User: The target is a DUF2007 domain-containing protein from Psychrobacter.

Target sequence: MTDQVDNWHKLARYDTNMQGELHANLLRNNDITVSLQPLSAMPGMNSGIVLWVQDTDLAQAQRILDSIDTDEASLPESDDDNGGTL

Starting nanobody, numbered sequentially along its chain: QVQLVESGGGLVQAGGSLRLSCAVSGRTDRVKAVGWFRQAPGKEREFVATIRWSSGNTLYADSVKGRFTISRDTAKNMVFLQMNSLKIEDTALYYCAVDTVYRLELSEDENDYDYWGQGTQVTVSS

Computed backbone of the complex, before any changes:
């Protein structure tokens, strides 16, 4: 049975090449090897692009992308008063 | 390999409430969003609601907005659909589904969901 260590796994899908390249560069800056795969046989038809990583990097890559979504560890909610609870 | 088991379906009068549960197991580290879809007899399966696992952000179909609430418990790997003010038109087989792919926008497209439960029946009577 194959070891999953060197296998590529689908990490993310983006609507445009630019979105995919931005997140690919973020991962590369964190020393993660990535590959981008356009999904359409018809270039430029808003087909999307898939970002792949190796299995050994998958957990780290997922944490990096999840941190963008949650914003919990990287940026305070607001320097305003707490949303009307006071 | 993600496994999904729905529960909480049943028979309820119009105007009533039900709460559906979806237990997620297996490679739960791969879960990016969990959605609910439904299929009435003779109709195509349609999107109901979805929740981003990391942030808790939600997206609802217009037909259920204001009546249904999706939520998740990341510690227990559970997703819930609270259904209030049920209508006869809400009668359907309800499926939970997992999207394992990171996306900038939550998806309403059933083809973007990789793993599916077997469904739980909700029947709303007059």
């Amino acid at each position: 049975m194959t070891d999953q260590v060197d296998n590529w796994h689908k990490l993310a899908r983006y609507d445009t090449n630019m979105q995919g390249e931005l997140h690919a560069n973020l991962l590369r800056n964190n020393d993660i090897t990535v590959s981008l795969q356009p999904l359409s046989a018809m270039p430029g038809m808003n087909s999307g692009i898939v970002l792949w990583v190796q299995d050994t990097d998958l957990a780290q890559a997922q944490r990096i992308l999840d941190s963008i979504d949650t914003d919990e560890a990287s940026l305070p909610e607001s320097d305003d008063d707490n949303g009307g609870t006071l | 390999q993600v496994q999904l088991v729905e529960s909480g379906g049943g028979l309820v009068q119009a105007g009533g409430s039900l709460r559906l549960s979806c237990a997620v197991s297996g490679r739960t580290d791969r879960v990016k969003a969990v959605g609910w879809f439904r299929q009435a007899p003779g109709k195509e399966r349609e999107f109901v609601a979805t929740i981003r696992w990391s942030s808790g952000n939600t997206l609802y179909a217009d037909s259920v907005k204001g009546r249904f609430t999706i939520s998740r418990d990341t510690a227990k790997n559970m997703v819930f659909l609270q259904m209030n003010s049920l209508k006869i038109e809400d009668t359907a087989l309800y499926y939970c589904a997992v999207d394992t792919v990171y996306r900038l926008e939550l998806s309403e497209d059933e083809n973007d969901y990789d793993y599916w439960g077997q469904g739980t029946q909700v029947t709303v009577s007059s």

All structures and outcomes here are computed predictions, with no binding measured.

For the first trial, true or false: mutating the binder's Val101 to Leu would boost affinity.

Advisor: True, predicted affinity goes up. Valine at this CDR3 position rests against Lys10, Ala12 and Arg13 on a target strand, while leucine lies against Lys10 and Leu11. The longer hydrophobic side chain may fit that stretch better. Leu101 enters the working design.

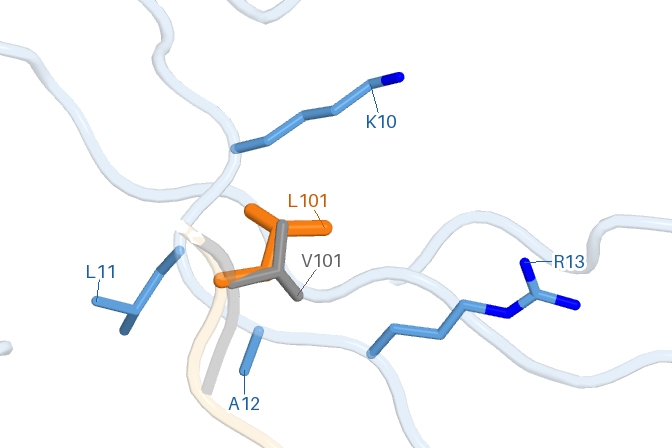
Val101 to Leu, with the old side chain gray, the new one orange, and target residues Lys10, Leu11, Ala12 and Arg13 blue. Dashes in these pictures mark polar contacts in a single prediction; some don't hold up in repeat predictions, and the text doesn't count them.

User: Quick sanity check on Arg52 to Tyr with Ser55 to Ala: gain, loss, or wash?

Advisor: A large predicted loss. Both original CDR2 residues touch Asp69 on a target helix, with Arg52 forming a salt bridge. Neither replacement keeps a steady contact, and the binder's Ser54 also leaves target Asp66. Losing the charge pair is a plausible cause, though the mutations are not separated.

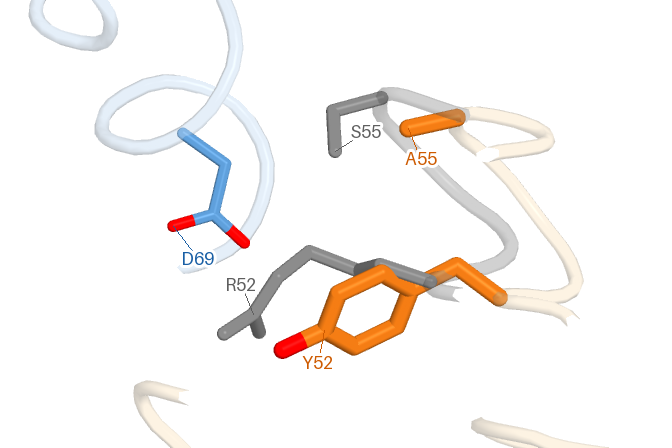
Arg52 to Tyr and Ser55 to Ala, with target Asp69.

User: Does Arg52 to Leu with Asp112 to Gln leave binding intact?

Advisor: No, it severely impairs predicted binding, and the binder cannot be placed reliably. Leucine has no charge to pair with target Asp69. Asp112, in CDR3, only grazes target Arg13, so position 52 is the likelier culprit, though either could contribute.

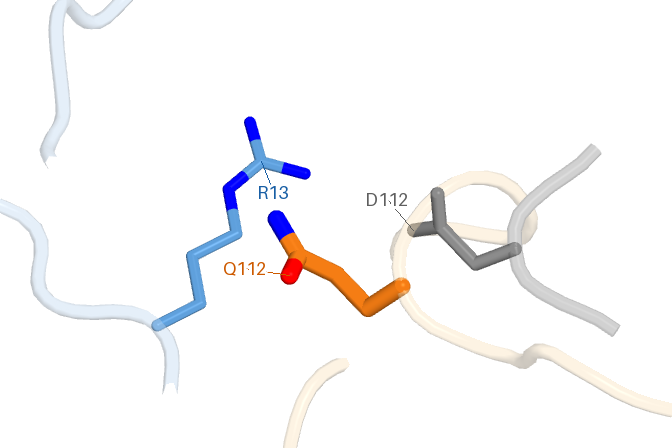
Asp112 to Gln, with target Arg13.

User: Would the Arg103 to His variant outcompete the working design?

Advisor: No, it is predicted to lose badly. Arg103, in CDR3, sits near the target's Arg13, so removing a positive charge might seem helpful. Yet the histidine variant has no dependable binding position, which the contacts do not explain.

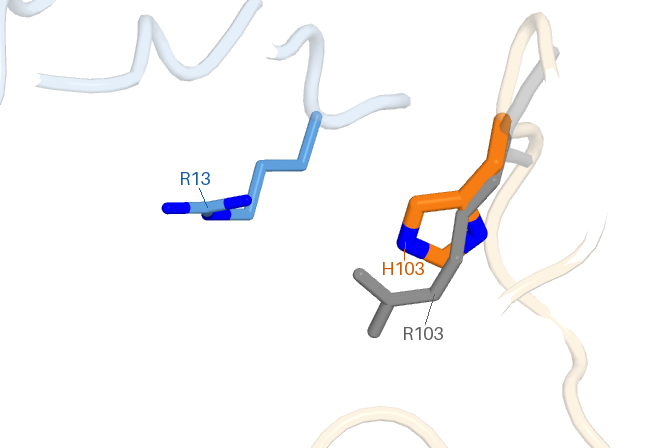
Arg103 to His, with target Arg13.

User: Assess whether Lys32 to Tyr damages binding.

Advisor: It does; predicted binding suffers. Lys32, in CDR1, leans on target Gln62 and forms a salt bridge with Asp66 on the same helix. Tyrosine keeps only the Gln62 contact, suggesting that the charge matters here.

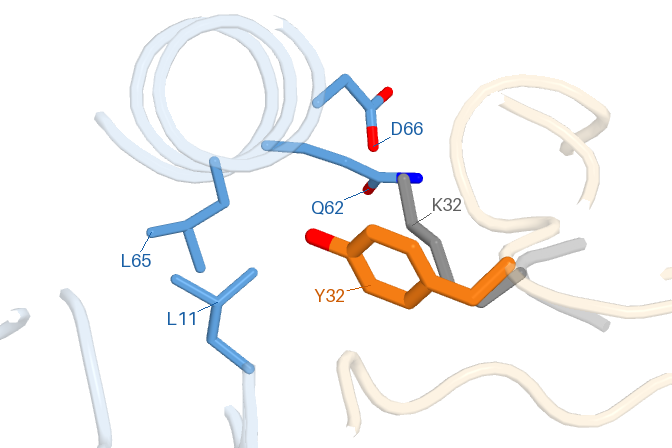
Lys32 to Tyr, with target Leu11, Gln62, Leu65 and Asp66.

User: Is the Leu101 to Met variant likely to gain or lose affinity?

Advisor: Likely to lose a great deal, by the prediction. Leucine sits against target Lys10 and Leu11, whereas methionine leaves the binder's placement uncertain. Both are hydrophobic, so the site may prefer a branched side chain to a flexible, unbranched one.

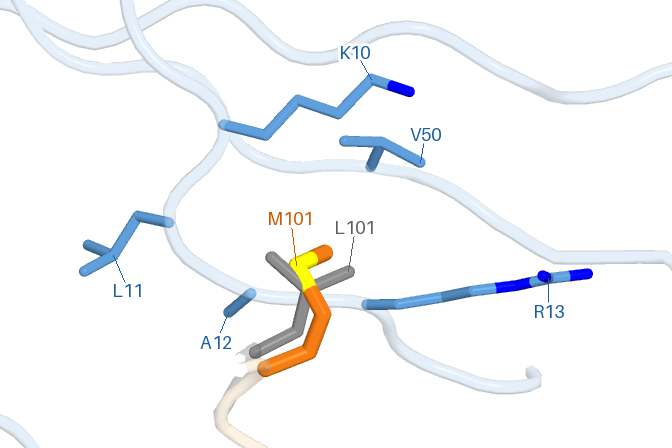
Leu101 to Met, with target Lys10, Leu11, Ala12 and Arg13.

User: True or false: Leu101 to Phe with Tyr102 to Ile would boost affinity.

Advisor: False; predicted affinity drops sharply, and no convincing complex forms. Tyr102, in CDR3, makes backbone hydrogen bonds with the backbone of target Leu11 and Arg13. It also nestles against Ala12, Tyr14, His23, Leu65 and Asp69, and hydrogen-bonds to Asp69. Isoleucine lacks its ring and hydroxyl, while phenylalanine may crowd leucine's place on the strand. Either mutation could be responsible.

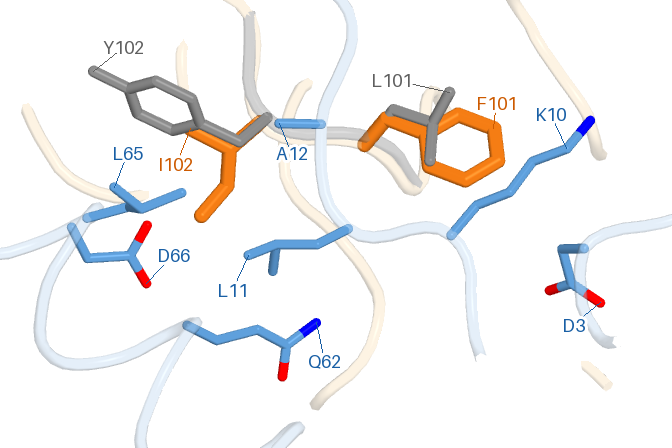
Leu101 to Phe and Tyr102 to Ile, laid onto the earlier design's pose, with target Lys10, Leu11, Ala12 and Leu65.

User: Tyr102 to Thr alone: gain, loss, or wash?

Advisor: A large predicted loss, with no trustworthy pose. Threonine has a hydroxyl but is probably too short to reach from the target's strand to Asp69 as tyrosine does.

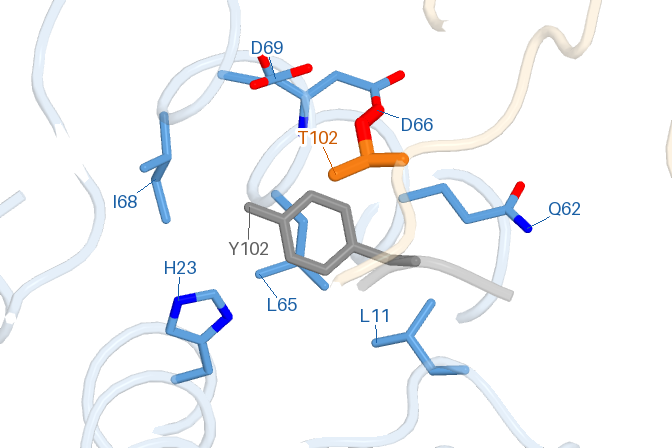
Tyr102 to Thr, with target Leu11, His23, Leu65 and Asp69.

User: Does Arg52 to Lys with Leu104 to Pro leave binding intact?

Advisor: Yes, and it improves predicted binding. Lysine preserves the packing and salt bridge with target Asp69. In CDR3, Leu104 touches target Tyr14 and Gln19, while proline touches only Tyr14. Proline may stiffen the loop usefully, but neither mutation can be credited alone. Both join the working design.

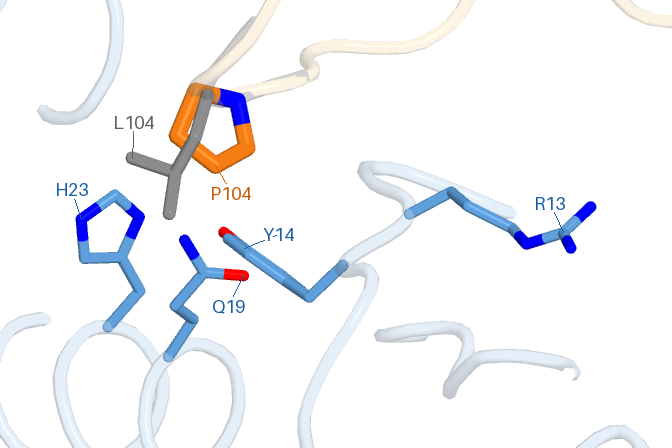
Leu104 to Pro, with target Arg13, Tyr14, Gln19 and His23.

User: Would the Leu101 to Ile variant outcompete the working design?

Advisor: Plausibly not; they look evenly matched in the predictions. Leucine here contacts target Lys10, and isoleucine adds Ala12 and Arg13 without evident benefit. This fits a site that accepts either of these branched side chains. Leu101 stays.

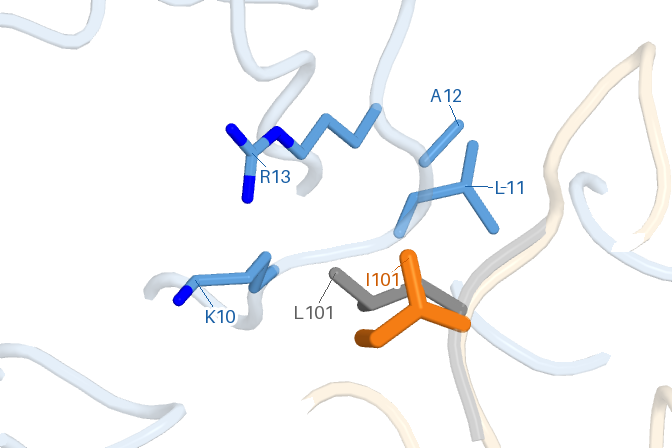
Leu101 to Ile, with target Lys10, Leu11, Ala12 and Arg13.

User: Assess whether Lys52 to Ala with Ser54 to Arg damages binding.

Advisor: It does; modelled binding suffers greatly. Ala52 loses the salt bridge to target Asp69. Arg54, also in CDR2, still touches target Asp66 but lacks serine's hydrogen bond to Asp69. The binder shifts, its Ser55 leaves Asp69, and its Arg30 loses a hydrogen bond to target His9. A nearby positive charge apparently cannot replace the original arrangement.

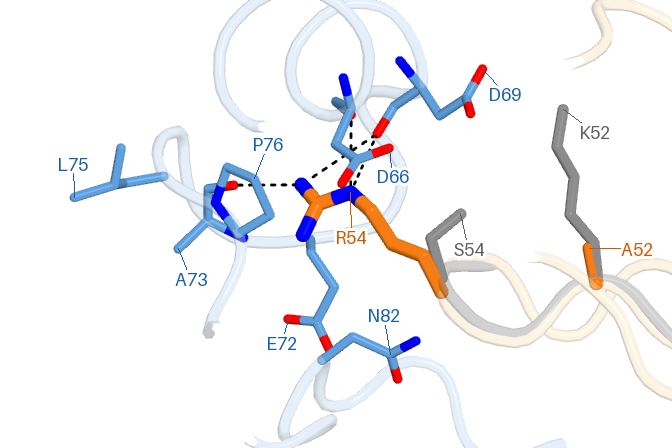
Lys52 to Ala and Ser54 to Arg, with the old binder laid onto the new pose near target Asp66, Asp69 and Glu72.

User: Is Lys52 to Phe with Arg103 to Pro likely to gain or lose affinity?

Advisor: It is predicted to lose heavily. Phenylalanine gives up lysine's hold on target Asp69, and proline only brushes target Arg13, where arginine rests against it. As the binder moves, its Arg30 switches its hydrogen bond from target His9 to Gln62, and its Lys32 and Ser54 stop packing against Gln62 and Asp66, respectively. The blame cannot be divided between the mutations.

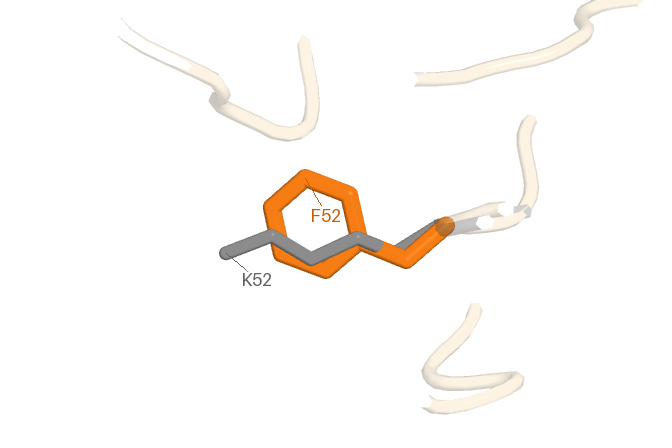
Lys52 to Phe, with the old binder laid onto the new pose and no target residue close enough to draw.

User: True or false: Tyr102 to Asn would boost affinity.

Advisor: False; computed affinity falls steeply, and the binding position becomes unclear. Asparagine can form hydrogen bonds, but probably cannot replace the ring's broad contact with target Tyr14, His23 and Leu65.

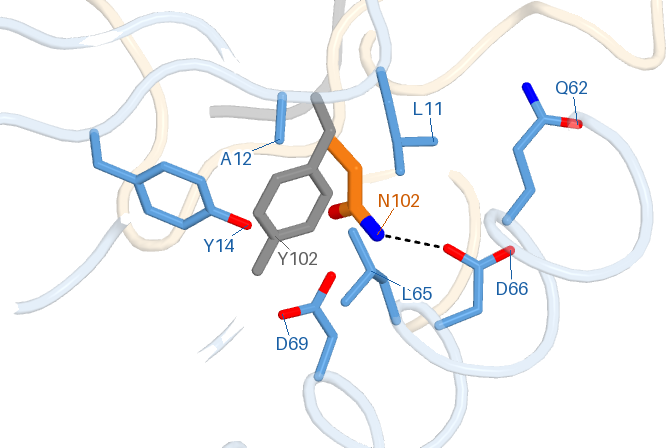
Tyr102 to Asn, with target Ala12, Tyr14, Leu65 and Asp69.

User: Quick check on Ser55 to Asn: gain, loss, or wash?

Advisor: A predicted gain. Like serine, asparagine touches target Asp69, but it adds a hydrogen bond to that residue's backbone, and the binder's Ser54 now packs against Asp69 too. The amide's longer reach may anchor CDR2 more firmly to the helix. Asn55 joins the working design.

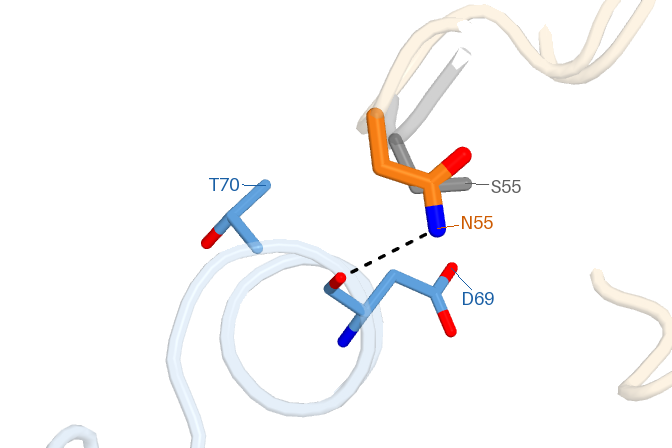
Ser55 to Asn, with target Asp69 and Thr70.

User: Does Tyr102 to Phe leave binding intact?

Advisor: No, it impairs predicted binding. Phenylalanine retains the backbone hydrogen bonds and all the packing partners, losing only the hydrogen bond to target Asp69. That points to a role for the hydroxyl. The loss is milder than with threonine or asparagine, suggesting the ring contributes too.

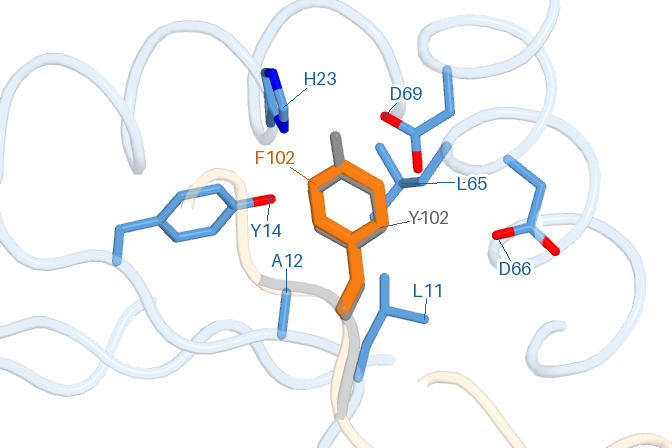
Tyr102 to Phe, with target Tyr14, His23, Leu65 and Asp69.

User: Would the Tyr102 to Leu variant outcompete the working design?

Advisor: No, it is expected to lose by a wide margin, and it finds no reliable seat on the target. Hydrophobicity alone seems insufficient where tyrosine's flat ring lies between strand and helices.

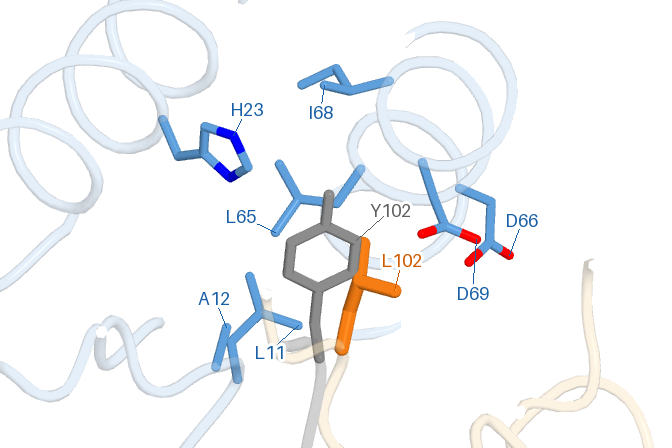
Tyr102 to Leu, with target Ala12, His23, Leu65 and Asp69.

User: Assess whether Tyr102 to Lys damages binding.

Advisor: It does; predicted binding suffers severely, leaving the complex poorly defined. Lysine could in principle pair with target Asp69, but its thin, charged side chain is probably a poor substitute for the ring beside Ala12 and Leu65.

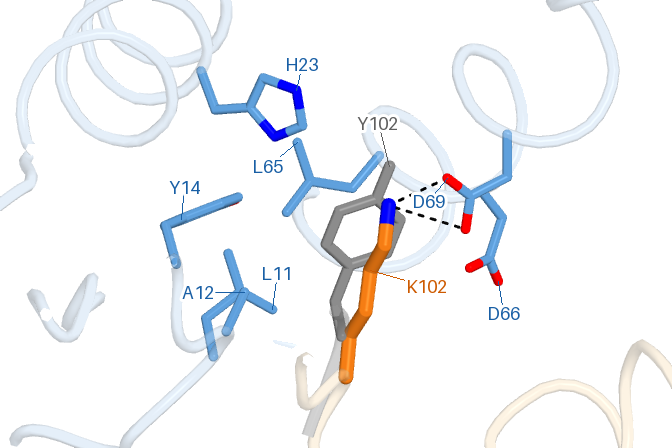
Tyr102 to Lys, with target Ala12, Tyr14, Leu65 and Asp69.

User: Is the Tyr102 to Glu variant likely to gain or lose affinity?

Advisor: Likely to lose much of its predicted affinity, with no credible binding arrangement. Glutamate removes the ring and would bring a negative charge near target Asp66 and Asp69, which may add repulsion to the lost packing.

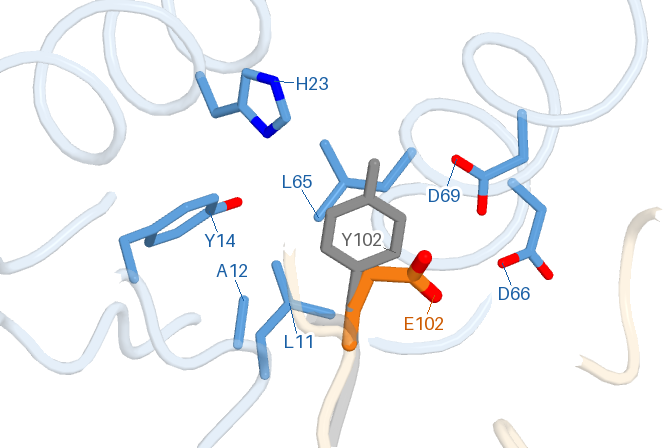
Tyr102 to Glu, laid onto the earlier design's pose, with target His23, Leu65, Asp66 and Asp69.

User: Which design comes out best, and what does this target want from a binder?

Advisor: The best carries Val101 to Leu, Arg52 to Lys, Leu104 to Pro and Ser55 to Asn. It is predicted to bind far better than the start, with moderate confidence in its interface.

Final sequence: QVQLVESGGGLVQAGGSLRLSCAVSGRTDRVKAVGWFRQAPGKEREFVATIKWSNGNTLYADSVKGRFTISRDTAKNMVFLQMNSLKIEDTALYYCAVDTLYRPELSEDENDYDYWGQGTQVTVSS

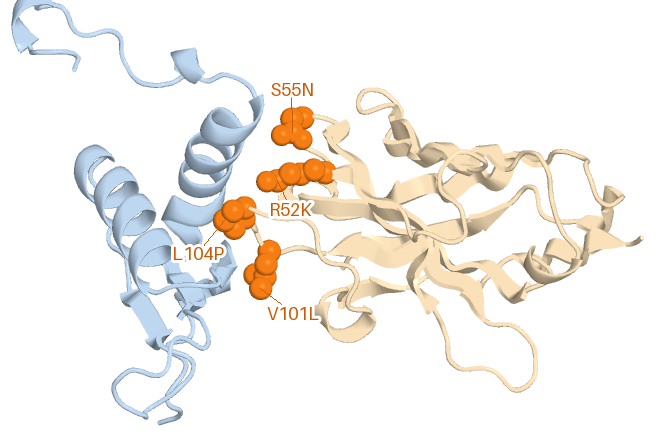
The whole final complex, with the target pale blue, the binder pale orange, and side chains that differ from the start as orange spheres.

Most clearly, the predictions favor tyrosine at binder position 102, pairing its backbone with the target's strand, packing its ring between strand and helices, and hydrogen-bonding to Asp69. Beside it they favor leucine or isoleucine at 101 and arginine at 103. Proline suits 104, though its benefit appears only together with Lys52.

Along the target's acidic helix, they favor lysine at binder position 32 facing Asp66 and a positive charge at 52 facing Asp69, the latter inferred from paired mutations. The binder's Ser54 and Asn55 supply hydrogen bonds to Asp69.

The predictions disfavor replacing Tyr102, especially with a nonaromatic residue, removing either salt bridge, or putting methionine at 101 or histidine at 103.